The target is the bacterial ribosome-associated toxin RatA of the RatAB toxin-antitoxin module.

Target sequence: MTEIHRSAQVPYGAAQMYALVTDVASYPQFLPWCDNVEVLQESDAEVQARVSLAVGKLHQHFTTRNRLQPYDSVVMELVEGPFKHLTGFWKFQPLDAGCHVSLDMRFEFKNTLTRLALGGPFNKFANTLMDAFIQRAHDMYG

Starting antibody Fv, with heavy (H:) and light (L:) chains each numbered sequentially: VH: QVQLVQSGAEVKKPGASVKVSCKAFGYTFTGMLIHWVRQAPGQGLEWVGWILPYTGTTRYAQKFQGRVTMTRDTSISTAYMELSRLRSDDTAVYYCARLPSVRHLFFISWGQGTMVTVSS VL: DIQMTQSPSSVSASVGDRVTIACQASQYIHKALNWYQQRPGKAPQLLIYAASTLQSGVPSRFSGSGSGTDFTLTINSLQPEDFATYYCQQGGVAPFTFGGGTKLEIK

All structures and binding effects here are computed rather than measured, and may be mistaken.

Trial 1. What does glutamine in place of L:Gly92, in CDR-L3, do to the starting design?

Result: It is predicted to bind far worse, so the start remains the working design. The glycine forms backbone-to-backbone hydrogen bonds with the target's helical Ala14 and Ala15. The variant cannot be placed reliably on RatA, perhaps because so close an approach leaves no room for glutamine.

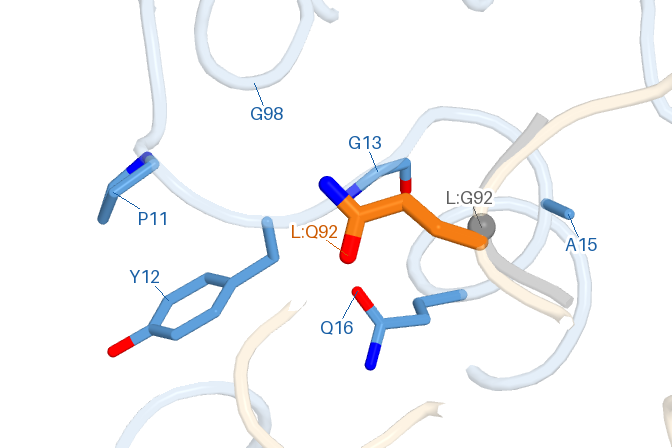
Glutamine (orange) in place of L:Gly92 (gray), with target residues including Gly13, Ala15 and Gln16 in blue. Dashes in these pictures mark polar contacts in a single prediction; the description keeps to bonds found in a majority of the models.

Trial 2. How does tyrosine in place of H:Ser101, in CDR-H3, fare?

Result: The variant is expected to be a much weaker binder and is dropped. Serine only grazes target Asp44. With tyrosine, no dependable binding arrangement emerges, possibly because the ring crowds the loop.

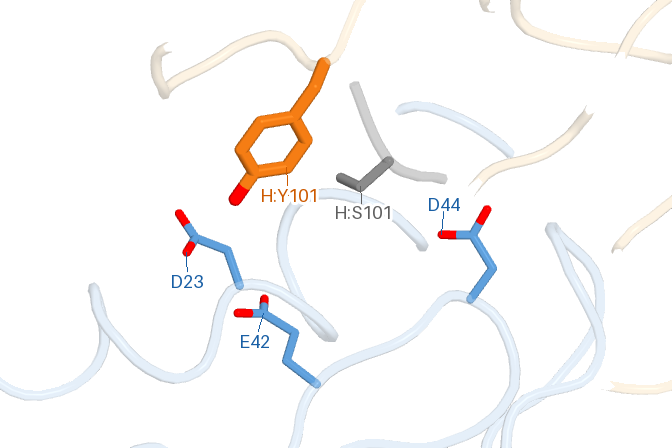
Tyrosine in place of H:Ser101, overlaid on the earlier design's pose beside target Asp23, Glu42 and Asp44.

Trial 3. What about isoleucine in place of H:Leu52, in CDR-H2?

Result: The swap is expected to hurt greatly, and leucine stays. Leucine rests against target Asp44 and Ala45, whereas the variant's placement is uncertain. The side chains are equal in size, so isoleucine's branching nearer the backbone may be the problem.

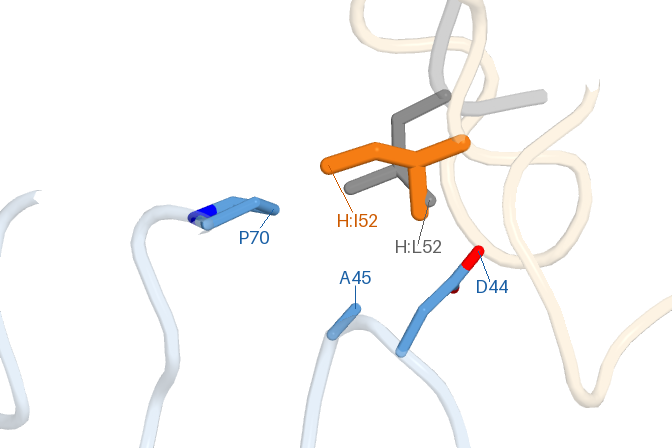
Isoleucine in place of H:Leu52, with target Asp44, Ala45 and Pro70.

Trial 4. What follows from leucine in place of L:His30, in CDR-L1?

Result: This design is predicted to bind worse and is set aside. Both residues lie against target Tyr12 and Tyr141, but leucine cannot make histidine's hydrogen bond to the Tyr141 backbone, which probably explains the decline.

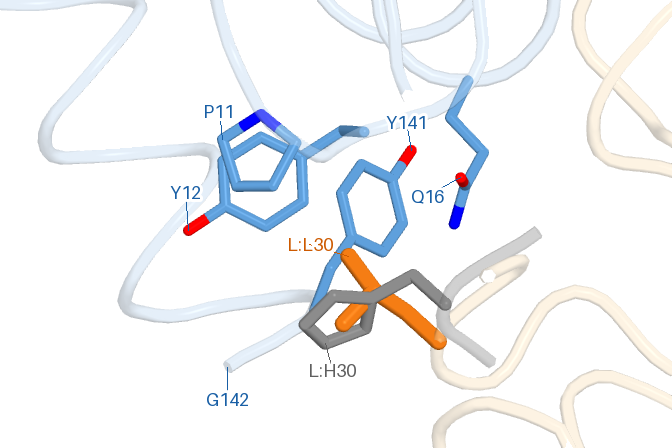
Leucine in place of L:His30, near target Tyr12, Gln16 and Tyr141.

Trial 5. How does phenylalanine in place of H:Leu52 compare with the working design?

Result: A far weaker binder is expected, so leucine again stays. Its packing against target Asp44 and Ala45 gives way to a complex that cannot be modelled with confidence. Together with isoleucine, this suggests that shape matters here beyond hydrophobicity.

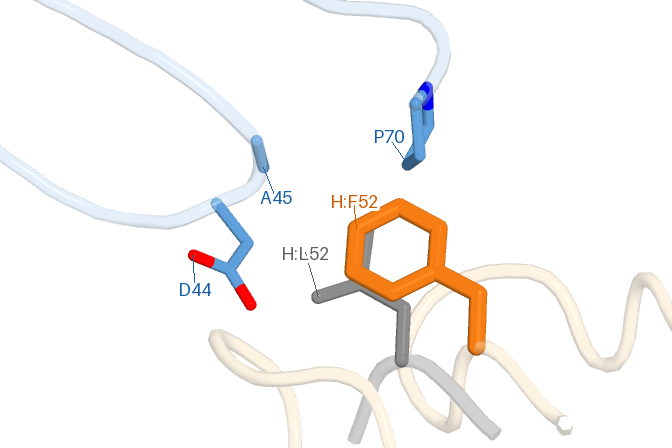
Phenylalanine in place of H:Leu52, with target Asp44, Ala45 and Pro70.

Trial 6. What happens with serine in place of L:His30?

Result: The variant is predicted to bind better and becomes the working design. Serine still touches target Tyr12 and trades the Tyr141 contacts for a hydrogen bond to target Gln16. Nearby, L:Gln27 gains a hydrogen bond to the backbone of target Leu95. Given leucine's showing, this position seems to prefer a side chain that can hydrogen-bond.

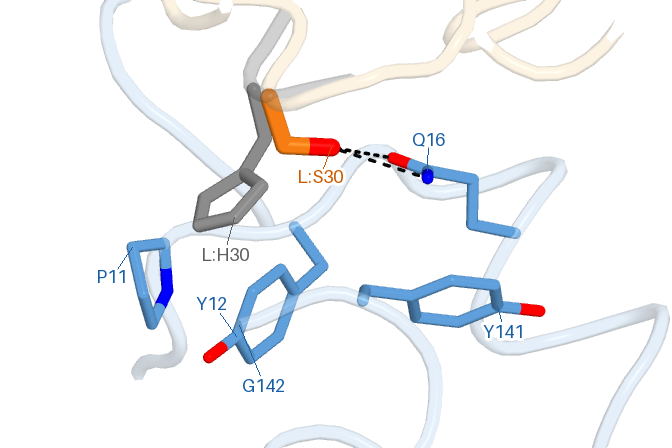
Serine in place of L:His30, near target Tyr12, Gln16 and Tyr141.

Trial 7. What is the effect of asparagine in place of H:Leu33, in CDR-H1?

Result: It is expected to hurt badly and is not kept. Leucine hydrogen-bonds through its backbone to target Asp44 and nestles against Asp44, Pro70 and Tyr71. The variant has no trustworthy pose; a polar amide may suit those rings poorly.

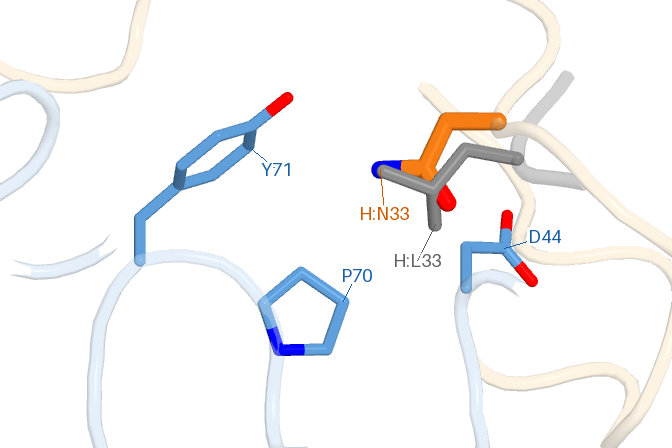
Asparagine in place of H:Leu33, with target Asp44, Pro70 and Tyr71.

Trial 8. How does the design respond to phenylalanine in place of H:Leu105, in CDR-H3?

Result: It is predicted to bind worse, so leucine remains. The ring keeps leucine's contacts with target Ala15 and Gln16 and adds Ala19. Elsewhere, hydrogen bonds form from H:Val102 to target Tyr71 and from L:Ser30 to target Tyr141, while those from L:Gln27, L:Ser30 and L:Lys31 to target Leu95, Gln16 and Gly142, respectively, disappear. The extra bulk may shift the light chain's footing.

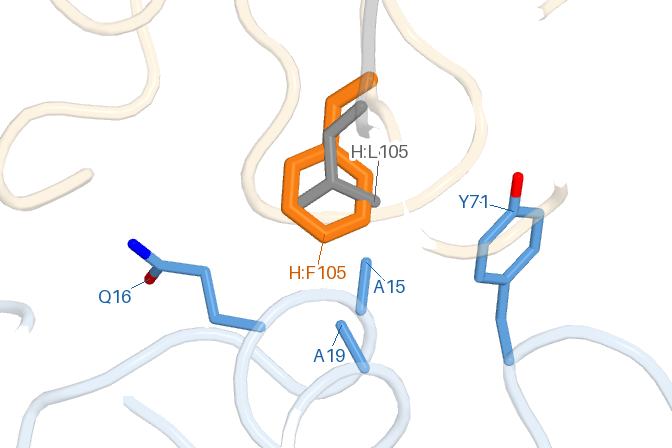
Phenylalanine in place of H:Leu105, beside target Ala15, Gln16, Ala19 and Tyr71.

Trial 9. What comes of phenylalanine in place of L:Val93, in CDR-L3?

Result: Predicted binding is about the same, and valine is retained. Valine meets target Pro94, and phenylalanine also reaches target Gly13 and Gly98. The contacts do not explain why the broader packing brings no gain.

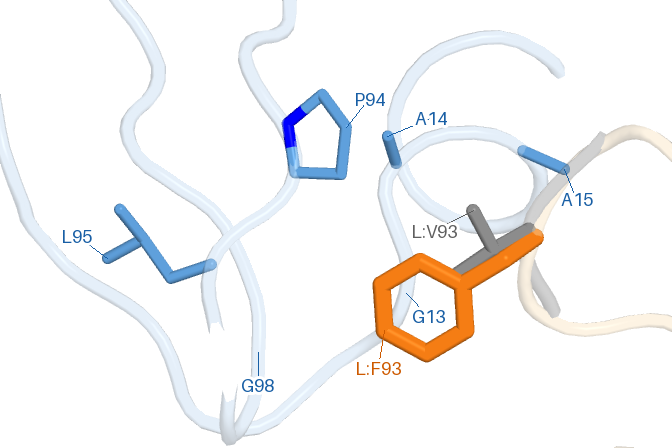
Phenylalanine in place of L:Val93, near target Gly13, Pro94 and Gly98.

Trial 10. What does lysine in place of H:Arg103, in CDR-H3, do?

Result: It is expected to make little difference, so arginine stays. Both form salt bridges with target Asp23 and Glu42, suggesting that either positive charge satisfies this acidic patch.

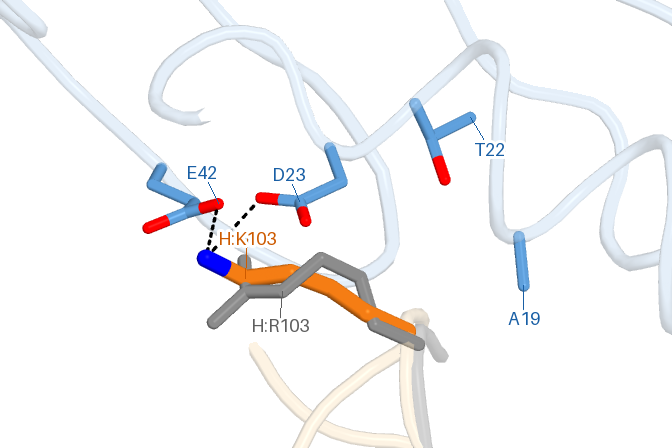
Lysine in place of H:Arg103, with target Thr22, Asp23 and Glu42.

Trial 11. How does phenylalanine in place of H:Leu33 fare?

Result: The variant is predicted to bind far worse and is discarded. Leucine fits against target Asp44, Pro70 and Tyr71, but phenylalanine yields no reliable docking. Since asparagine also fares badly, the site probably needs both a nonpolar surface and moderate size.

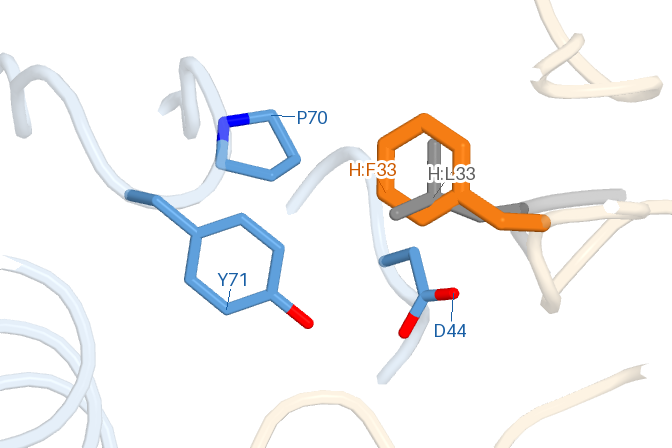
Phenylalanine in place of H:Leu33, with target Asp44, Pro70 and Tyr71.

Trial 12. What about tyrosine in place of H:Met32, in CDR-H1?

Result: This swap is expected to help and joins the working design. Methionine contacts only Asp44 on the target, while tyrosine covers Ser43 too. Its broad ring and polar tip may better match this polar loop.

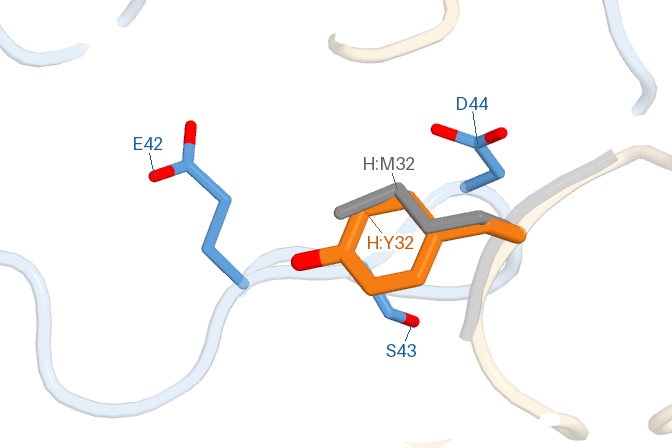
Tyrosine in place of H:Met32, beside target Glu42, Ser43 and Asp44.

Trial 13. What happens with threonine in place of H:Tyr32?

Result: A weaker binder is expected, and tyrosine is kept. Threonine touches target Asp44 but loses Ser43, supporting the idea that reach matters here. Packing against target Tyr71 also passes from H:Trp50 to H:Leu33.

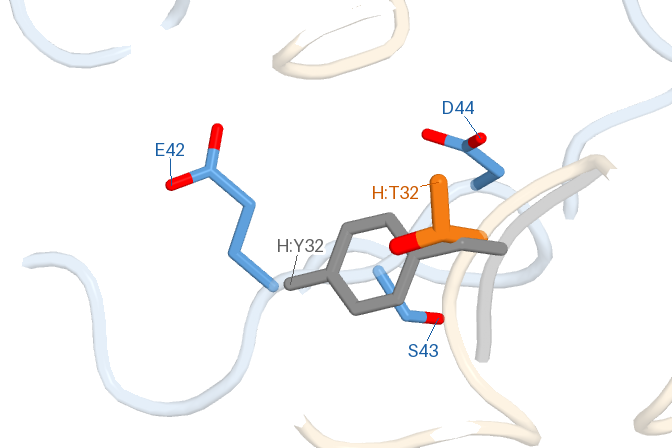
Threonine in place of H:Tyr32, beside target Glu42, Ser43 and Asp44.

Trial 14. What follows from arginine in place of H:Leu99, in CDR-H3?

Result: The design is predicted to bind better, and arginine is carried forward. Leucine scarcely reaches target Tyr71, whereas the longer, polar arginine hydrogen-bonds to it, the likely source of the gain. H:Leu33 also picks up contact with that tyrosine as L:Ala94 loses it.

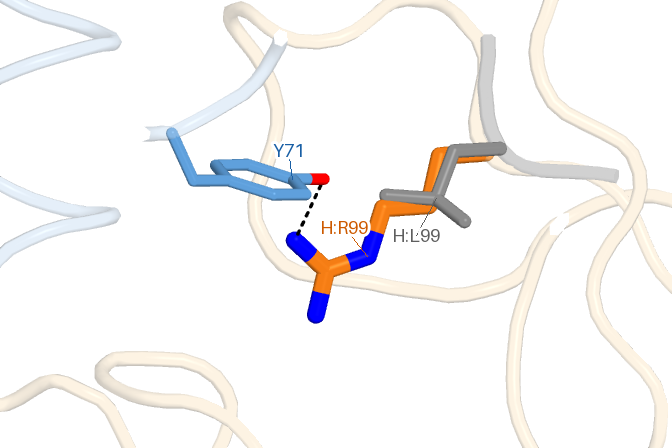
Arginine in place of H:Leu99, with target Tyr71.

Trial 15. What is the effect of isoleucine in place of H:Val102, in CDR-H3?

Result: The variant is predicted to bind about equally well, and valine stays. Both sit against target Tyr18, Asp44, Pro70 and Tyr71 and hydrogen-bond to Asp44 through their backbone. The extra carbon seems tolerated without adding anything.

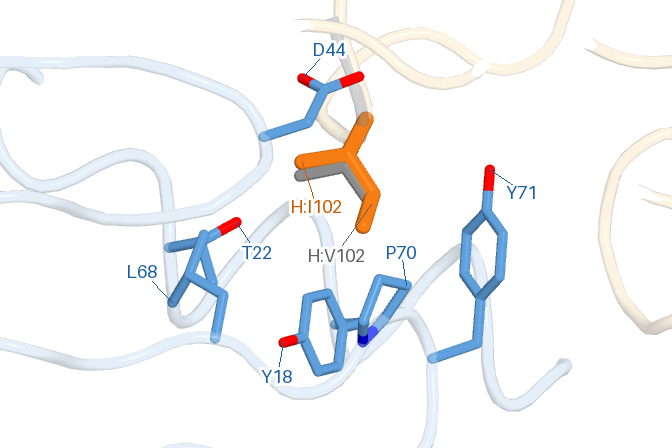
Isoleucine in place of H:Val102, among target Tyr18, Asp44, Pro70 and Tyr71.

Trial 16. How does the design respond to aspartate in place of H:Gly31, in CDR-H1?

Result: The swap is expected to be roughly neutral and is not adopted. The backbone hydrogen bond with target Asp44 persists. Aspartate gains contact with target Ser43 while H:Tyr32 loses it, so the changes may cancel.

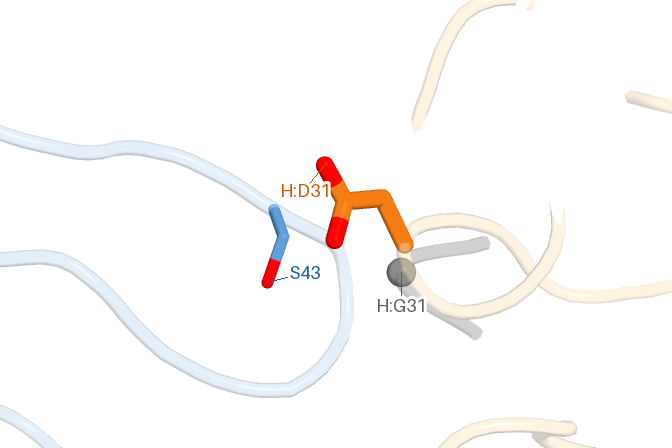
Aspartate in place of H:Gly31, beside target Ser43.

The best design overall is that of trial 14, with serine in place of L:His30, tyrosine in place of H:Met32 and arginine in place of H:Leu99. It is predicted to bind far better than the start, and its interface is modelled with confidence.

Final sequence: VH: QVQLVQSGAEVKKPGASVKVSCKAFGYTFTGYLIHWVRQAPGQGLEWVGWILPYTGTTRYAQKFQGRVTMTRDTSISTAYMELSRLRSDDTAVYYCARRPSVRHLFFISWGQGTMVTVSS VL: DIQMTQSPSSVSASVGDRVTIACQASQYISKALNWYQQRPGKAPQLLIYAASTLQSGVPSRFSGSGSGTDFTLTINSLQPEDFATYYCQQGGVAPFTFGGGTKLEIK

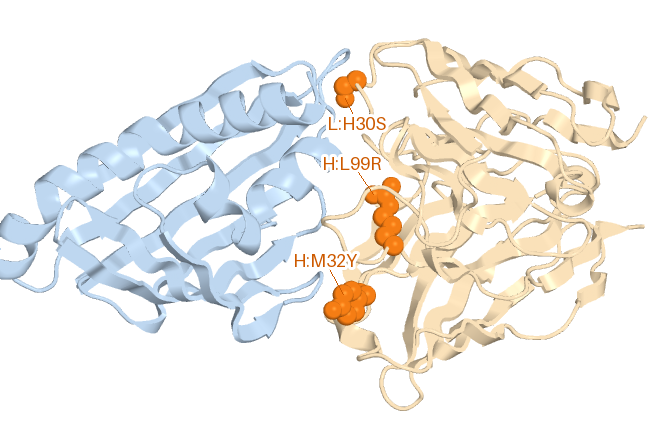
The whole final complex, with the target pale blue, the binder pale orange and side chains that differ from the start as orange spheres.

Against RatA, the predictions favor a heavy chain that grips the target's Asp44 loop and neighbouring Pro70 and Tyr71. H:Gly31, H:Leu33 and H:Val102 anchor Asp44 through backbone hydrogen bonds, while H:Trp50 and H:Tyr54 add aromatic packing nearby. The preferred side chains are leucine at H:33 and H:52, valine or isoleucine at H:102, tyrosine at H:32 to span target Ser43 and Asp44, and arginine at H:99 to hydrogen-bond to target Tyr71. Either arginine or lysine at H:103 suits the acidic patch around target Glu42.

Along the target helix bearing Ala14 to Gln16, the predictions favor glycine at L:92 for close backbone pairing, a small hydrogen-bonding residue such as serine at L:30, and leucine at H:105. They argue against added bulk at L:92, H:101 or H:105, a polar or aromatic residue at H:33, isoleucine or phenylalanine at H:52, a short side chain at H:32 and a nonpolar one at L:30.